The target is glutamyl-tRNA synthetase, or possibly one domain of it.

Target sequence: MEIVQSLPEDIPTILSLYDAATALQAEKTMSQWPKIDRRLVEEEIAEKRQWKMVEGHQIVCVWVVTFEDPQIWGERSHEPSVFIHRIANHPQFRGRGLVGVIVDWAKSRYASGPIQFLRLDTVGYNEALIRVYTSHGFKLLAPVELEDTTGLPAHYKEDKVYLFEMALE

The starting design is a 69-residue minibinder: SLFDGLSPAERRIVEALRERAREGLGFEEFKRAYDAFMEKNPGASDRVRRAARRLKYQYYERLFDEVAQ

Predicted structure:
């Protein structure tokens, strides 16, 4: 498996993986990602924040990184962090422990520098998803109710946000 | 290119941030410089904001590539 930055030609595949993730969310939870605008993905690629995991010629997982997330994390966003958003697995690769591969990649890339935390969030209570993240070394923090969701994807106003973090050493 | 679609005036604004990126600042130092840049340019066009964000994140990626080696 290889982890590299996503390219503009990957956009149709990335969007199809988001559609598959939304379909699974509809099956298992009430909170679903809104339809993701192609222009958002274009900008993430131009900013070099969109990543893909590739096996052979197939994209098996995509995600996005950022280094500040104050609207969700508040004062914790001042702690040097890498935040991972929109992890979307190819349906045929679910249950393969791909979150663990992403965690190992993030440690290798960020732990030797100034970054102190690896962080991500989910909207709404999802016991299965909590178990996935905690089994890979994340701590679940107390859930938060966001004061202002302006500019966030619409599903953030629907429920509490569950915060996950891992200290990088 | 980072400057594609910018007017000469817009380019001058973004170039000021680019000059900060050439100072060899660390992650935290550049984050503060970027925040200060945005505070000094509250009326900046969407094109300027987009270019500045691209510059910031491309700088971080270059910084982390160098550390990972």
């Amino acid at each position: 498996m290889e982890i590299v930055q996503s390219l503009p030609e990957d956009i149709p595949t990335i969007l199809s993986l988001y559609d598959a993730a939304t379909a699974l969310q509809a099956e298992k939870t009430m909170s679903q990602w809104p339809k993701i605008d192609r222009r958002l993905v274009e900008e993430e690629i131009a900013e070099k924040r969109q990543w893909k995991m590739v096996e052979g010629h197939q994209i098996v997982c995509v995600w996005v990184v950022t280094f500040e997330d104050p609207q969700i994390w508040g004062e914790r966003s001042h702690e040097p962090s890498v935040f991972i958003h929109r992890i979307a697995n190819h349906p045929q690769f679910r249950g393969r422990g791909l979150v663990g591969v992403i965690v190992d990649w993030a440690k290798s890339r960020y732990a030797s520098g100034p970054i102190q935390f690896l962080r991500l969030d989910t909207v709404g209570y999802n016991e299965a998803l909590i178990r996935v993240y905690t089994s890979h070394g994340f701590k679940l923090l107390a859930p938060v109710e966001l004061e202002d969701t302006t500019g966030l994807p619409a599903h953030y106003k629907e429920d509490k946000v569950y915060l996950f973090e891992m200290a990088l050493e | 290119s980072l400057f594609d679609g910018l007017s000469p005036a817009e380019r001058r604004i973004v170039e000021a941030l680019r000059e900060r990126a050439r100072e060899g600042l660390g992650f935290e130092e550049f984050k503060r410089a970027y925040d200060a840049f945005m505070e000094k340019n509250p009326g900046a066009s969407d094109r300027v904001r987009r270019a500045a964000r691209r510059l910031k994140y491309q700088y971080y990626e270059r910084l982390f590539d160098e550390v990972a080696q």

The site on the target includes a charged stretch from Glu43 to Arg49, a strand running into a loop at Phe67 and Glu68, and a helix end and loop from Arg109 to Ile115. The binder meets it mainly with its third helix, joined by Phe27 from its second. All structures and binding effects described here are computed predictions rather than measurements.

## Trial 1: Arg54→Lys

Q: Binder Arg54 forms a salt bridge with target Glu43 and rests against target Ala46. Is Arg54→Lys predicted to bind less or more avidly than the starting design?

A: Far less avidly, with no reliable bound structure. Lysine keeps the charge, so arginine's reach or broad hydrogen-bonding tip probably matters.

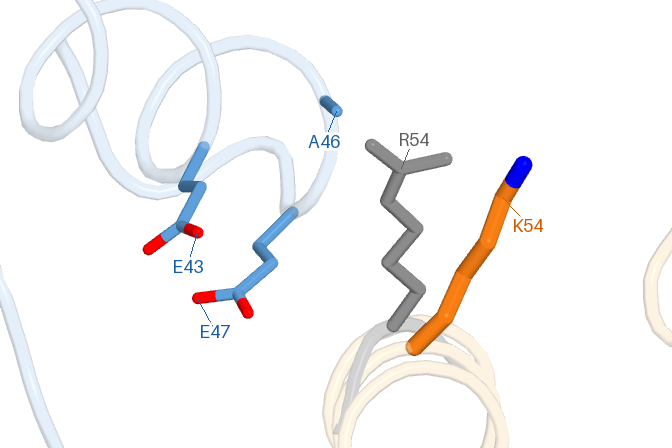
Arg54→Lys near target Glu43, Ala46 and Glu47, with the old side chain gray, the new one orange and target residues blue. Each close-up shows one of several predicted models, with close polar atoms joined by dashes; the text goes by what most predictions agree on, which may be fewer bonds.

## Trial 2: Glu61→Gln

Q: Binder Glu61 touches target Lys48 and pairs with target Arg109. Weaker or stronger in the model: the binder with Glu61→Gln?

A: Stronger, and this becomes the best design so far. Gln61 keeps the Lys48 contact and hydrogen-bonds to target Gln5 and Arg109. An amide both donates and accepts hydrogen bonds, which may suit this spot better than a charge.

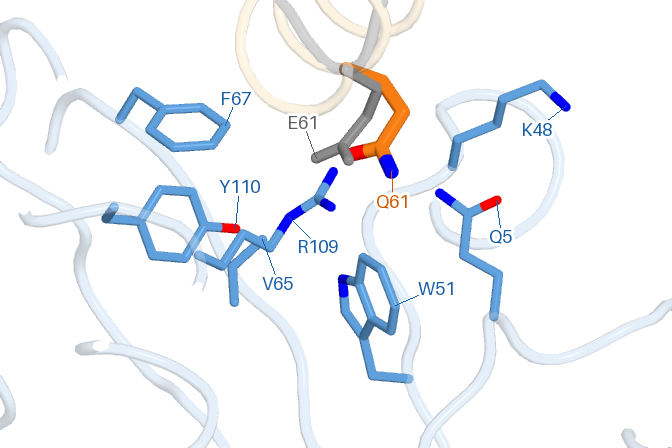
Glu61→Gln near target Gln5, Lys48 and Arg109.

## Trial 3: Phe27→Val

Q: Binder Phe27 lies against target Phe67, Pro114 and Ile115. Is Phe27→Val predicted to make a poorer binder than the best design so far?

A: Yes, a much poorer one, with no dependable placement on the target. Valine is probably too short to cover this hydrophobic patch.

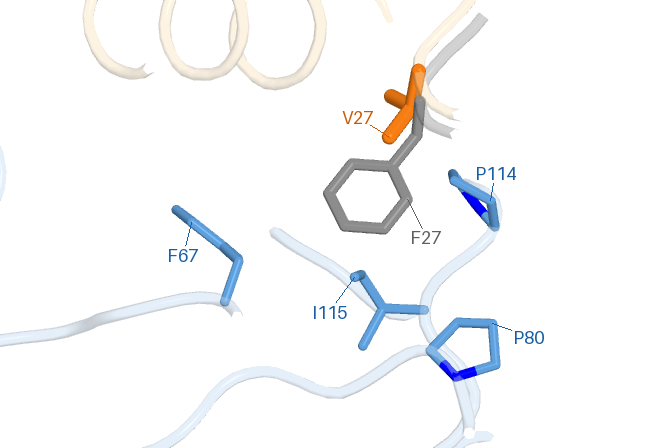
Phe27→Val near target Phe67, Pro114 and Ile115.

## Trial 4: Arg53→Lys

Q: Binder Arg53 makes a salt bridge with target Glu47, close to the like-charged target Arg49. Is Arg53→Lys favourable or unfavourable for predicted binding?

A: Neither; it looks neutral, and Arg53 stays. Lysine keeps the same salt bridge and the same positive neighbour, suggesting that either long cation serves.

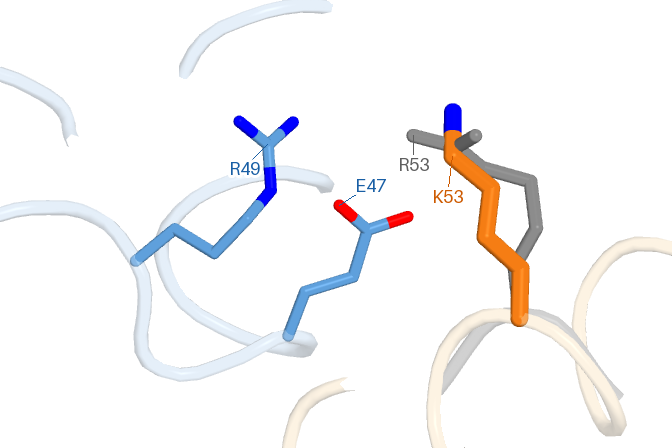
Arg53→Lys near target Glu47 and Arg49.

## Trial 5: Tyr60→Val

Q: Binder Tyr60 leans on target Phe67. Should Tyr60→Val be considered a predicted downgrade?

A: Yes, a large one, and no convincing complex emerges. A short, branched side chain presumably cannot replace the contact between rings.

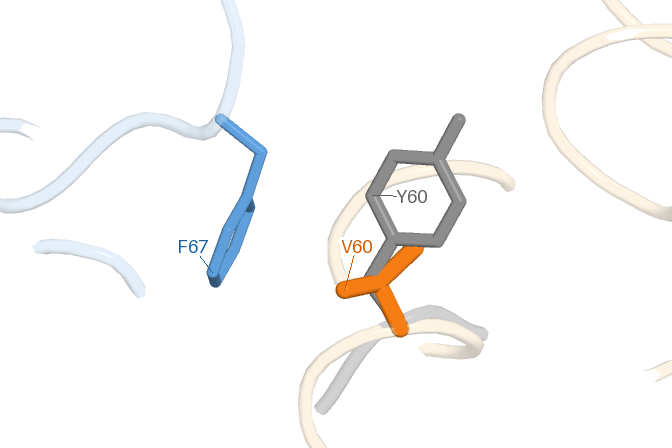
Tyr60→Val beside target Phe67.

## Trial 6: Arg53→Lys + Gln58→Phe

Q: Binder Arg53 pairs with target Glu47, while binder Gln58 hydrogen-bonds to the backbone of target Ala46 and touches target Lys48. Is Arg53→Lys + Gln58→Phe expected to bind less or more avidly?

A: Far less avidly. Lys53 keeps the salt bridge, and Phe58 contacts target Glu47 and Lys48 but loses the hydrogen bond. Since Arg53→Lys alone looks neutral, the likely cause is Phe58, a nonpolar ring among charged residues.

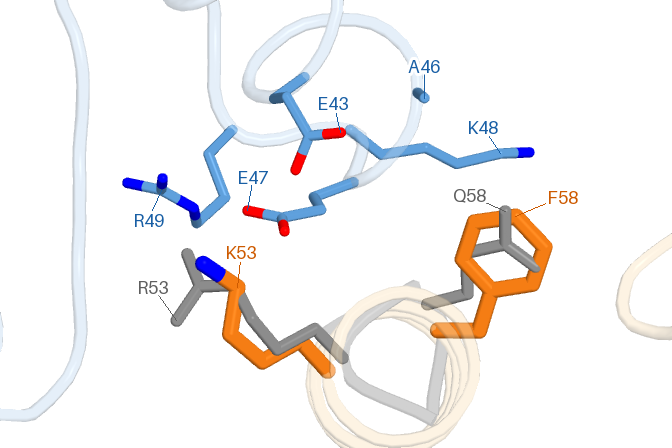
Arg53→Lys + Gln58→Phe near target Ala46, Glu47, Lys48 and Arg49.

## Trial 7: Lys56→Arg

Q: Binder Lys56 forms a salt bridge with target Glu68. Weaker or stronger, by prediction: the binder with Lys56→Arg?

A: Much weaker, with no trustworthy binding arrangement. The charge is unchanged, so arginine's bulkier tip may fit poorly, though the contacts do not show why.

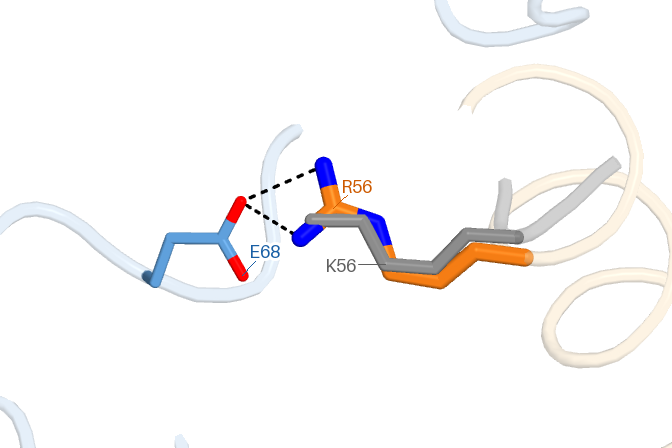
Lys56→Arg beside target Glu68.

## Trial 8: Phe64→Glu + Val67→Thr

Q: Binder Phe64 nestles among target Phe67, Arg109, Tyr110 and Ile115. Binder Val67 touches target Ser112 and bonds to it through its own backbone. Is Phe64→Glu + Val67→Thr a poorer binder in the model?

A: Yes, far poorer, and it cannot be placed reliably. A charge in a largely hydrophobic pocket is a plausible cause, but the two changes are not separated.

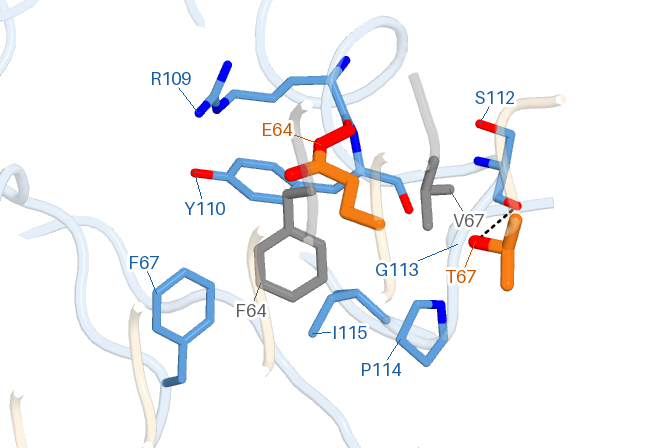
Phe64→Glu + Val67→Thr near target Phe67, Tyr110, Ser112 and Ile115.

## Trial 9: Phe27→Tyr

Q: Binder Phe27 covers target Phe67, Pro114 and Ile115. Is Phe27→Tyr computed to be favourable or unfavourable for binding?

A: Neither, so Phe27 stays. Tyrosine holds on to target Pro114 and Ile115 but leaves Phe67, and binder Tyr57 loses its hydrogen bond to target Thr66. Keeping a large ring here seems to be enough.

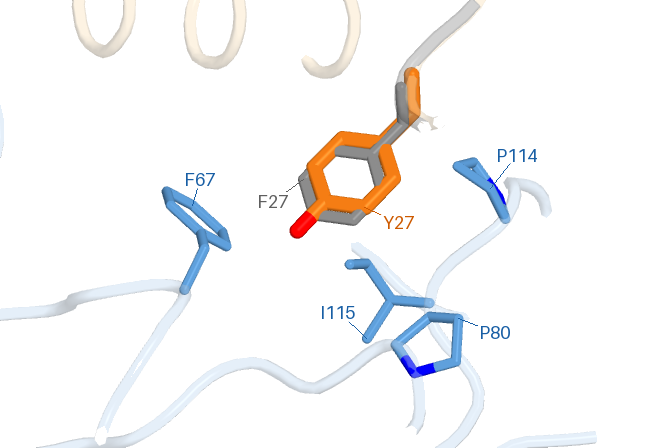
Phe27→Tyr near target Phe67, Pro114 and Ile115.

## Trial 10: Arg53→His

Q: Binder Arg53 is salt-bridged to target Glu47. Is Arg53→His a predicted downgrade from the best design so far?

A: Yes, a downgrade. Histidine offers Glu47 a hydrogen bond in place of the salt bridge, and neighbouring contacts shift. As lysine is tolerated, this shorter, mostly uncharged residue probably lacks the needed charge or reach.

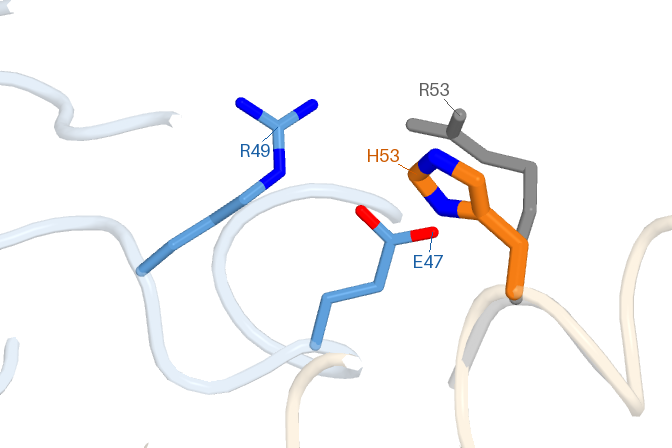
Arg53→His near target Glu47 and Arg49.

## Trial 11: Tyr60→Arg + Gln61→Phe

Q: Binder Tyr60 touches target Phe67, and binder Gln61 contacts target Lys48 and hydrogen-bonds to target Gln5 and Arg109. Is Tyr60→Arg + Gln61→Phe predicted to bind less or more avidly?

A: Far less avidly, with no credible docked structure. One position loses its ring and the other its amide, and either loss could be responsible.

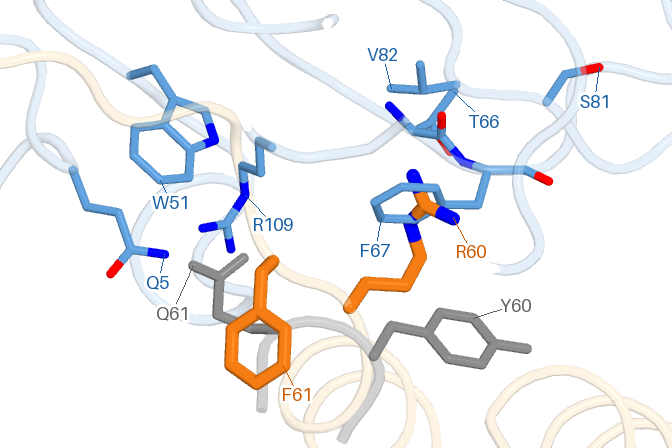
Tyr60→Arg + Gln61→Phe, laid onto the earlier design's pose, near target Gln5, Phe67 and Arg109.

## Trial 12: Lys31→Arg + Asp65→Gln

Q: Binder Lys31, on the second helix, touches target Glu68, and binder Asp65 pairs with target Arg109. Weaker or stronger in the model: Lys31→Arg + Asp65→Gln?

A: Much weaker. Arg31 adds a hydrogen bond to target His78, while Gln65 trades the salt bridge for a hydrogen bond. Binder Phe27 also leaves its hydrophobic patch for His78. Both that shift and the lost salt bridge could contribute, so neither change can be singled out.

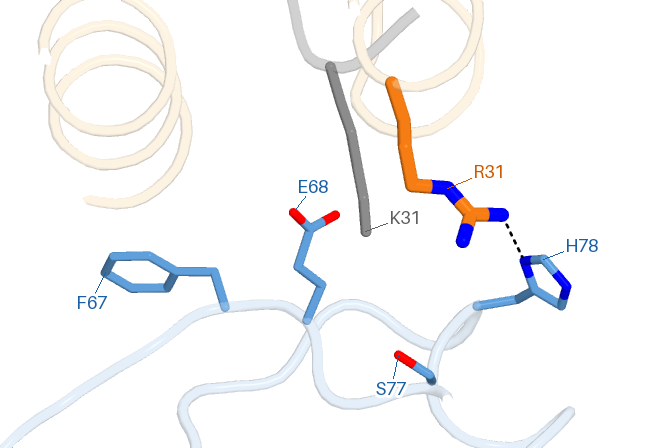
Lys31→Arg near target Glu68 and His78.

## Trial 13: Tyr60→Phe + Val67→Gln

Q: Binder Tyr60 rests on target Phe67, and binder Val67 on target Ser112. Is Tyr60→Phe + Val67→Gln expected to be a poorer binder?

A: No, a far better one, and both changes enter the best design so far. Phe60 keeps the ring contact, while Gln67 hydrogen-bonds to the backbone of target Arg109 and Ala111. An amide plausibly suits the exposed backbone at a helix end, though this trial cannot divide the credit.

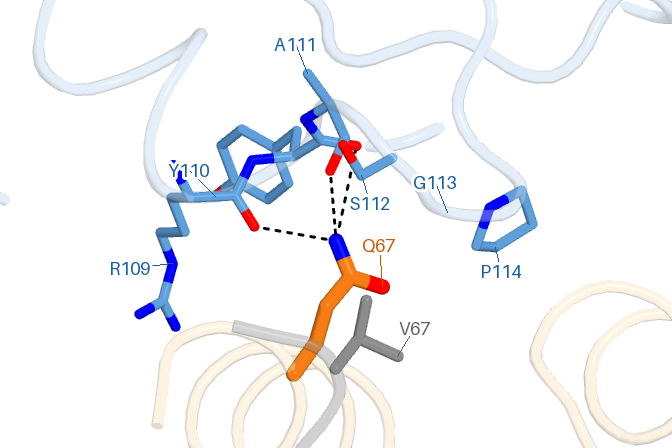
Val67→Gln near target Arg109, Ala111 and Ser112.

## Trial 14: Phe60→Tyr + Gln67→Tyr

Q: Binder Phe60 touches target Phe67, and binder Gln67 bonds to the target backbone at Arg109 and Ala111. Is Phe60→Tyr + Gln67→Tyr favourable or unfavourable for predicted binding?

A: Neither, so Phe60 and Gln67 stay. Tyr60 keeps the ring contact, and Tyr67 lies against target Gly113 and Pro114, perhaps making up for the lost hydrogen bonds. This variant differs from the trial 2 design only at position 67, suggesting that a side chain longer than valine helps there.

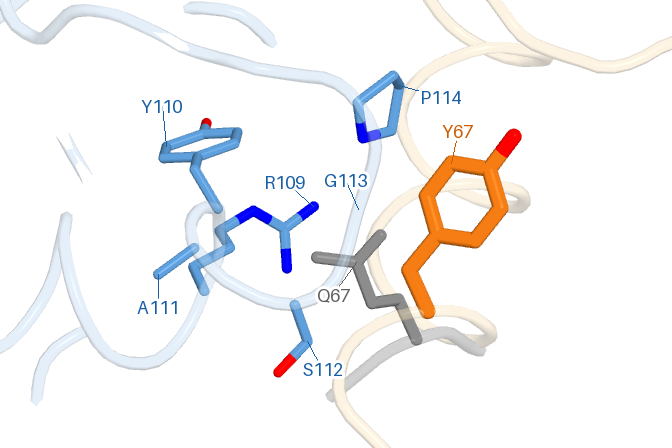
Gln67→Tyr near target Arg109, Ala111, Gly113 and Pro114.

## Trial 15: Tyr57→Glu

Q: Binder Tyr57 contacts target Glu47, Arg49 and Phe67 and hydrogen-bonds to target Thr66 and Glu68. Does the model make Tyr57→Glu a downgrade?

A: Yes, a downgrade. Glutamate retains only the Glu47 and Arg49 contacts. It seems unable to span the site as tyrosine's ring and hydroxyl do, and it brings a negative charge close to Glu47.

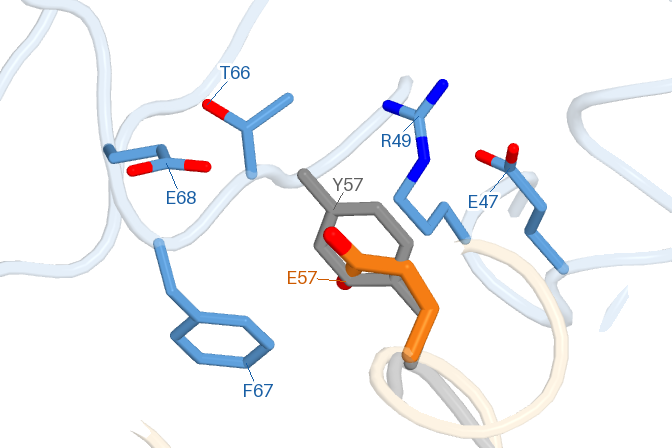
Tyr57→Glu near target Glu47, Arg49, Thr66, Phe67 and Glu68.

## Trial 16: Asp65→Asn

Q: Binder Asp65 forms a salt bridge with target Arg109. Is Asp65→Asn predicted to bind less or more avidly?

A: Far less avidly. Asparagine makes only a hydrogen bond to Arg109, and binder Gln61 and Gln67 lose hydrogen bonds nearby. With the shape nearly unchanged, the missing charge is the likely cause, which would also fit trial 12.

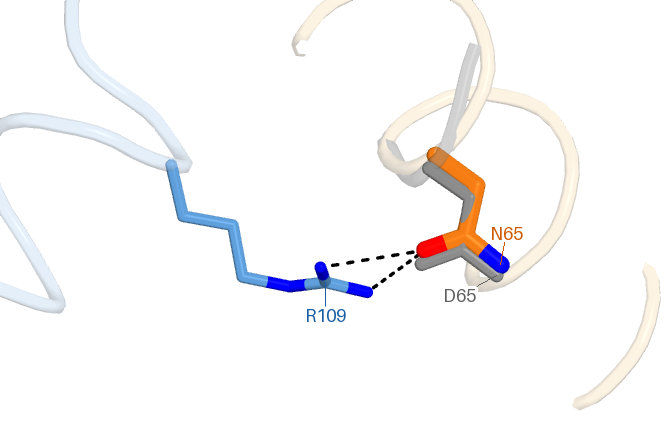
Asp65→Asn beside target Arg109.

## Trial 17: Phe64→Tyr

Q: Binder Phe64 sits among target Phe67, Arg109, Tyr110, Pro114 and Ile115. Weaker or stronger, as computed: the binder with Phe64→Tyr?

A: Much weaker. Tyrosine loses touch with target Phe67 and Pro114, and binder Gln67 loses its bonds to the target backbone. The pocket probably accommodates polar groups poorly, even a single hydroxyl.

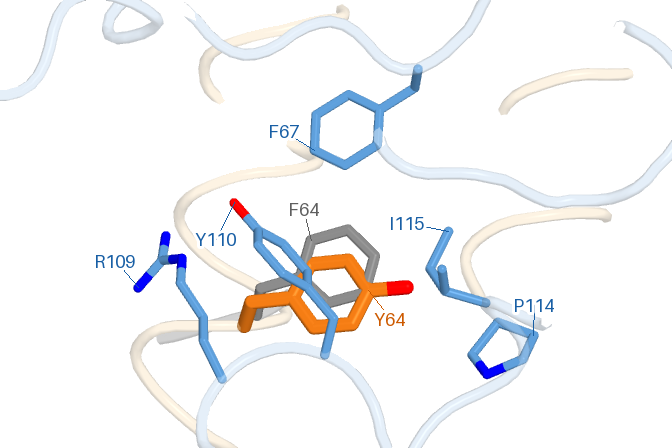
Phe64→Tyr near target Phe67, Tyr110, Pro114 and Ile115.

## Trial 18: Phe27→Val

Q: Binder Phe27 still covers target Phe67, Pro114 and Ile115. With Phe60 and Gln67 now in the binder, is Phe27→Val predicted to bind more poorly than the best design so far?

A: Yes, far more poorly. Valine reaches only target Pro114, and binder Phe64 loses its own contact with that proline. The gains elsewhere apparently cannot make up for the missing ring.

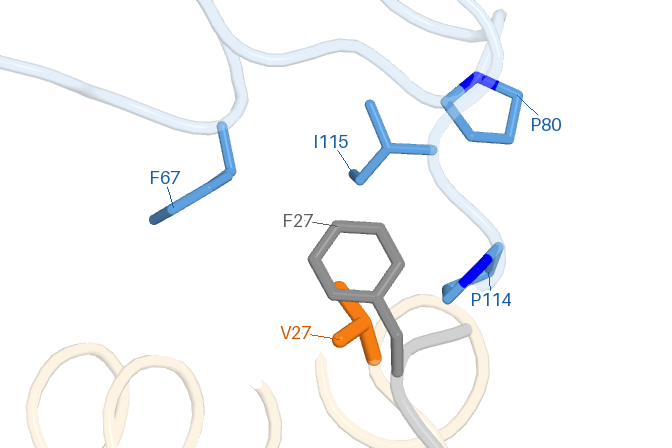
Phe27→Val near target Phe67, Pro80, Pro114 and Ile115.

## Trial 19: Lys56→Glu

Q: Binder Lys56 pairs with target Glu68. Is Lys56→Glu favourable or unfavourable for modelled binding?

A: Strongly unfavourable, with no reliable complex. Reversing the charge probably turns attraction into repulsion. Arginine also fares badly here, so lysine's shape seems to count alongside its charge.

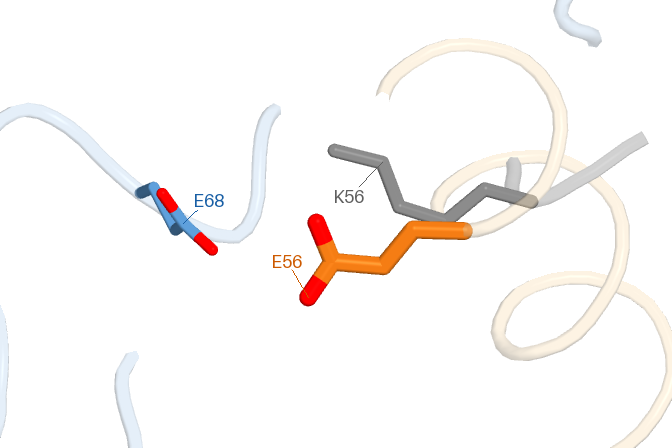
Lys56→Glu beside target Glu68.

## The final design

The overall best comes from trial 13 and carries Tyr60→Phe + Glu61→Gln + Val67→Gln. It is predicted to bind far better than the starting design, and its interface is modelled with confidence.

Final sequence: SLFDGLSPAERRIVEALRERAREGLGFEEFKRAYDAFMEKNPGASDRVRRAARRLKYQYFQRLFDEQAQ

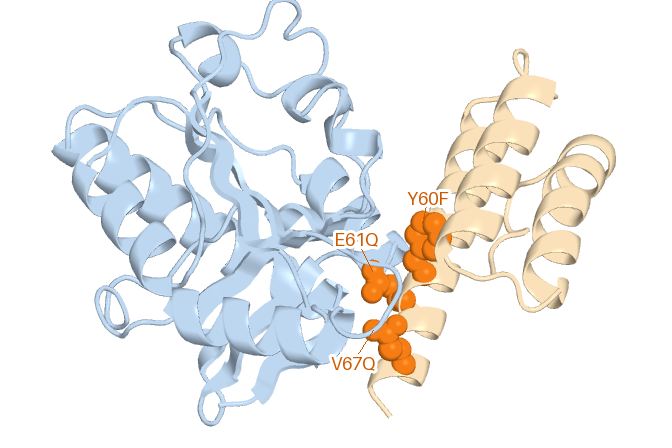
The whole final complex, with the target pale blue, the binder pale orange and side chains that differ from the start as orange spheres.

## What this target wants

The predictions favour an aromatic core over target Phe67, Tyr110, Pro114 and Ile115. Binder positions 27 and 60 take phenylalanine or tyrosine, while position 64 prefers phenylalanine. Binder Tyr57 links this core to the polar rim.

Around it, they favour matched charges: binder Arg54 for target Glu43, arginine or lysine at binder position 53 for target Glu47, binder Lys56 for target Glu68, and binder Asp65 for target Arg109. Glutamine suits binder positions 58 and 61, and binder position 67 does well with glutamine or tyrosine.

The changes to avoid in the binder are shrinking the core rings, making position 64 polar, putting an acid at 56 or 57, removing the charge at 53 or 65, and probably placing phenylalanine at 58. Even swapping lysine and arginine is predicted to be costly at 54 and 56.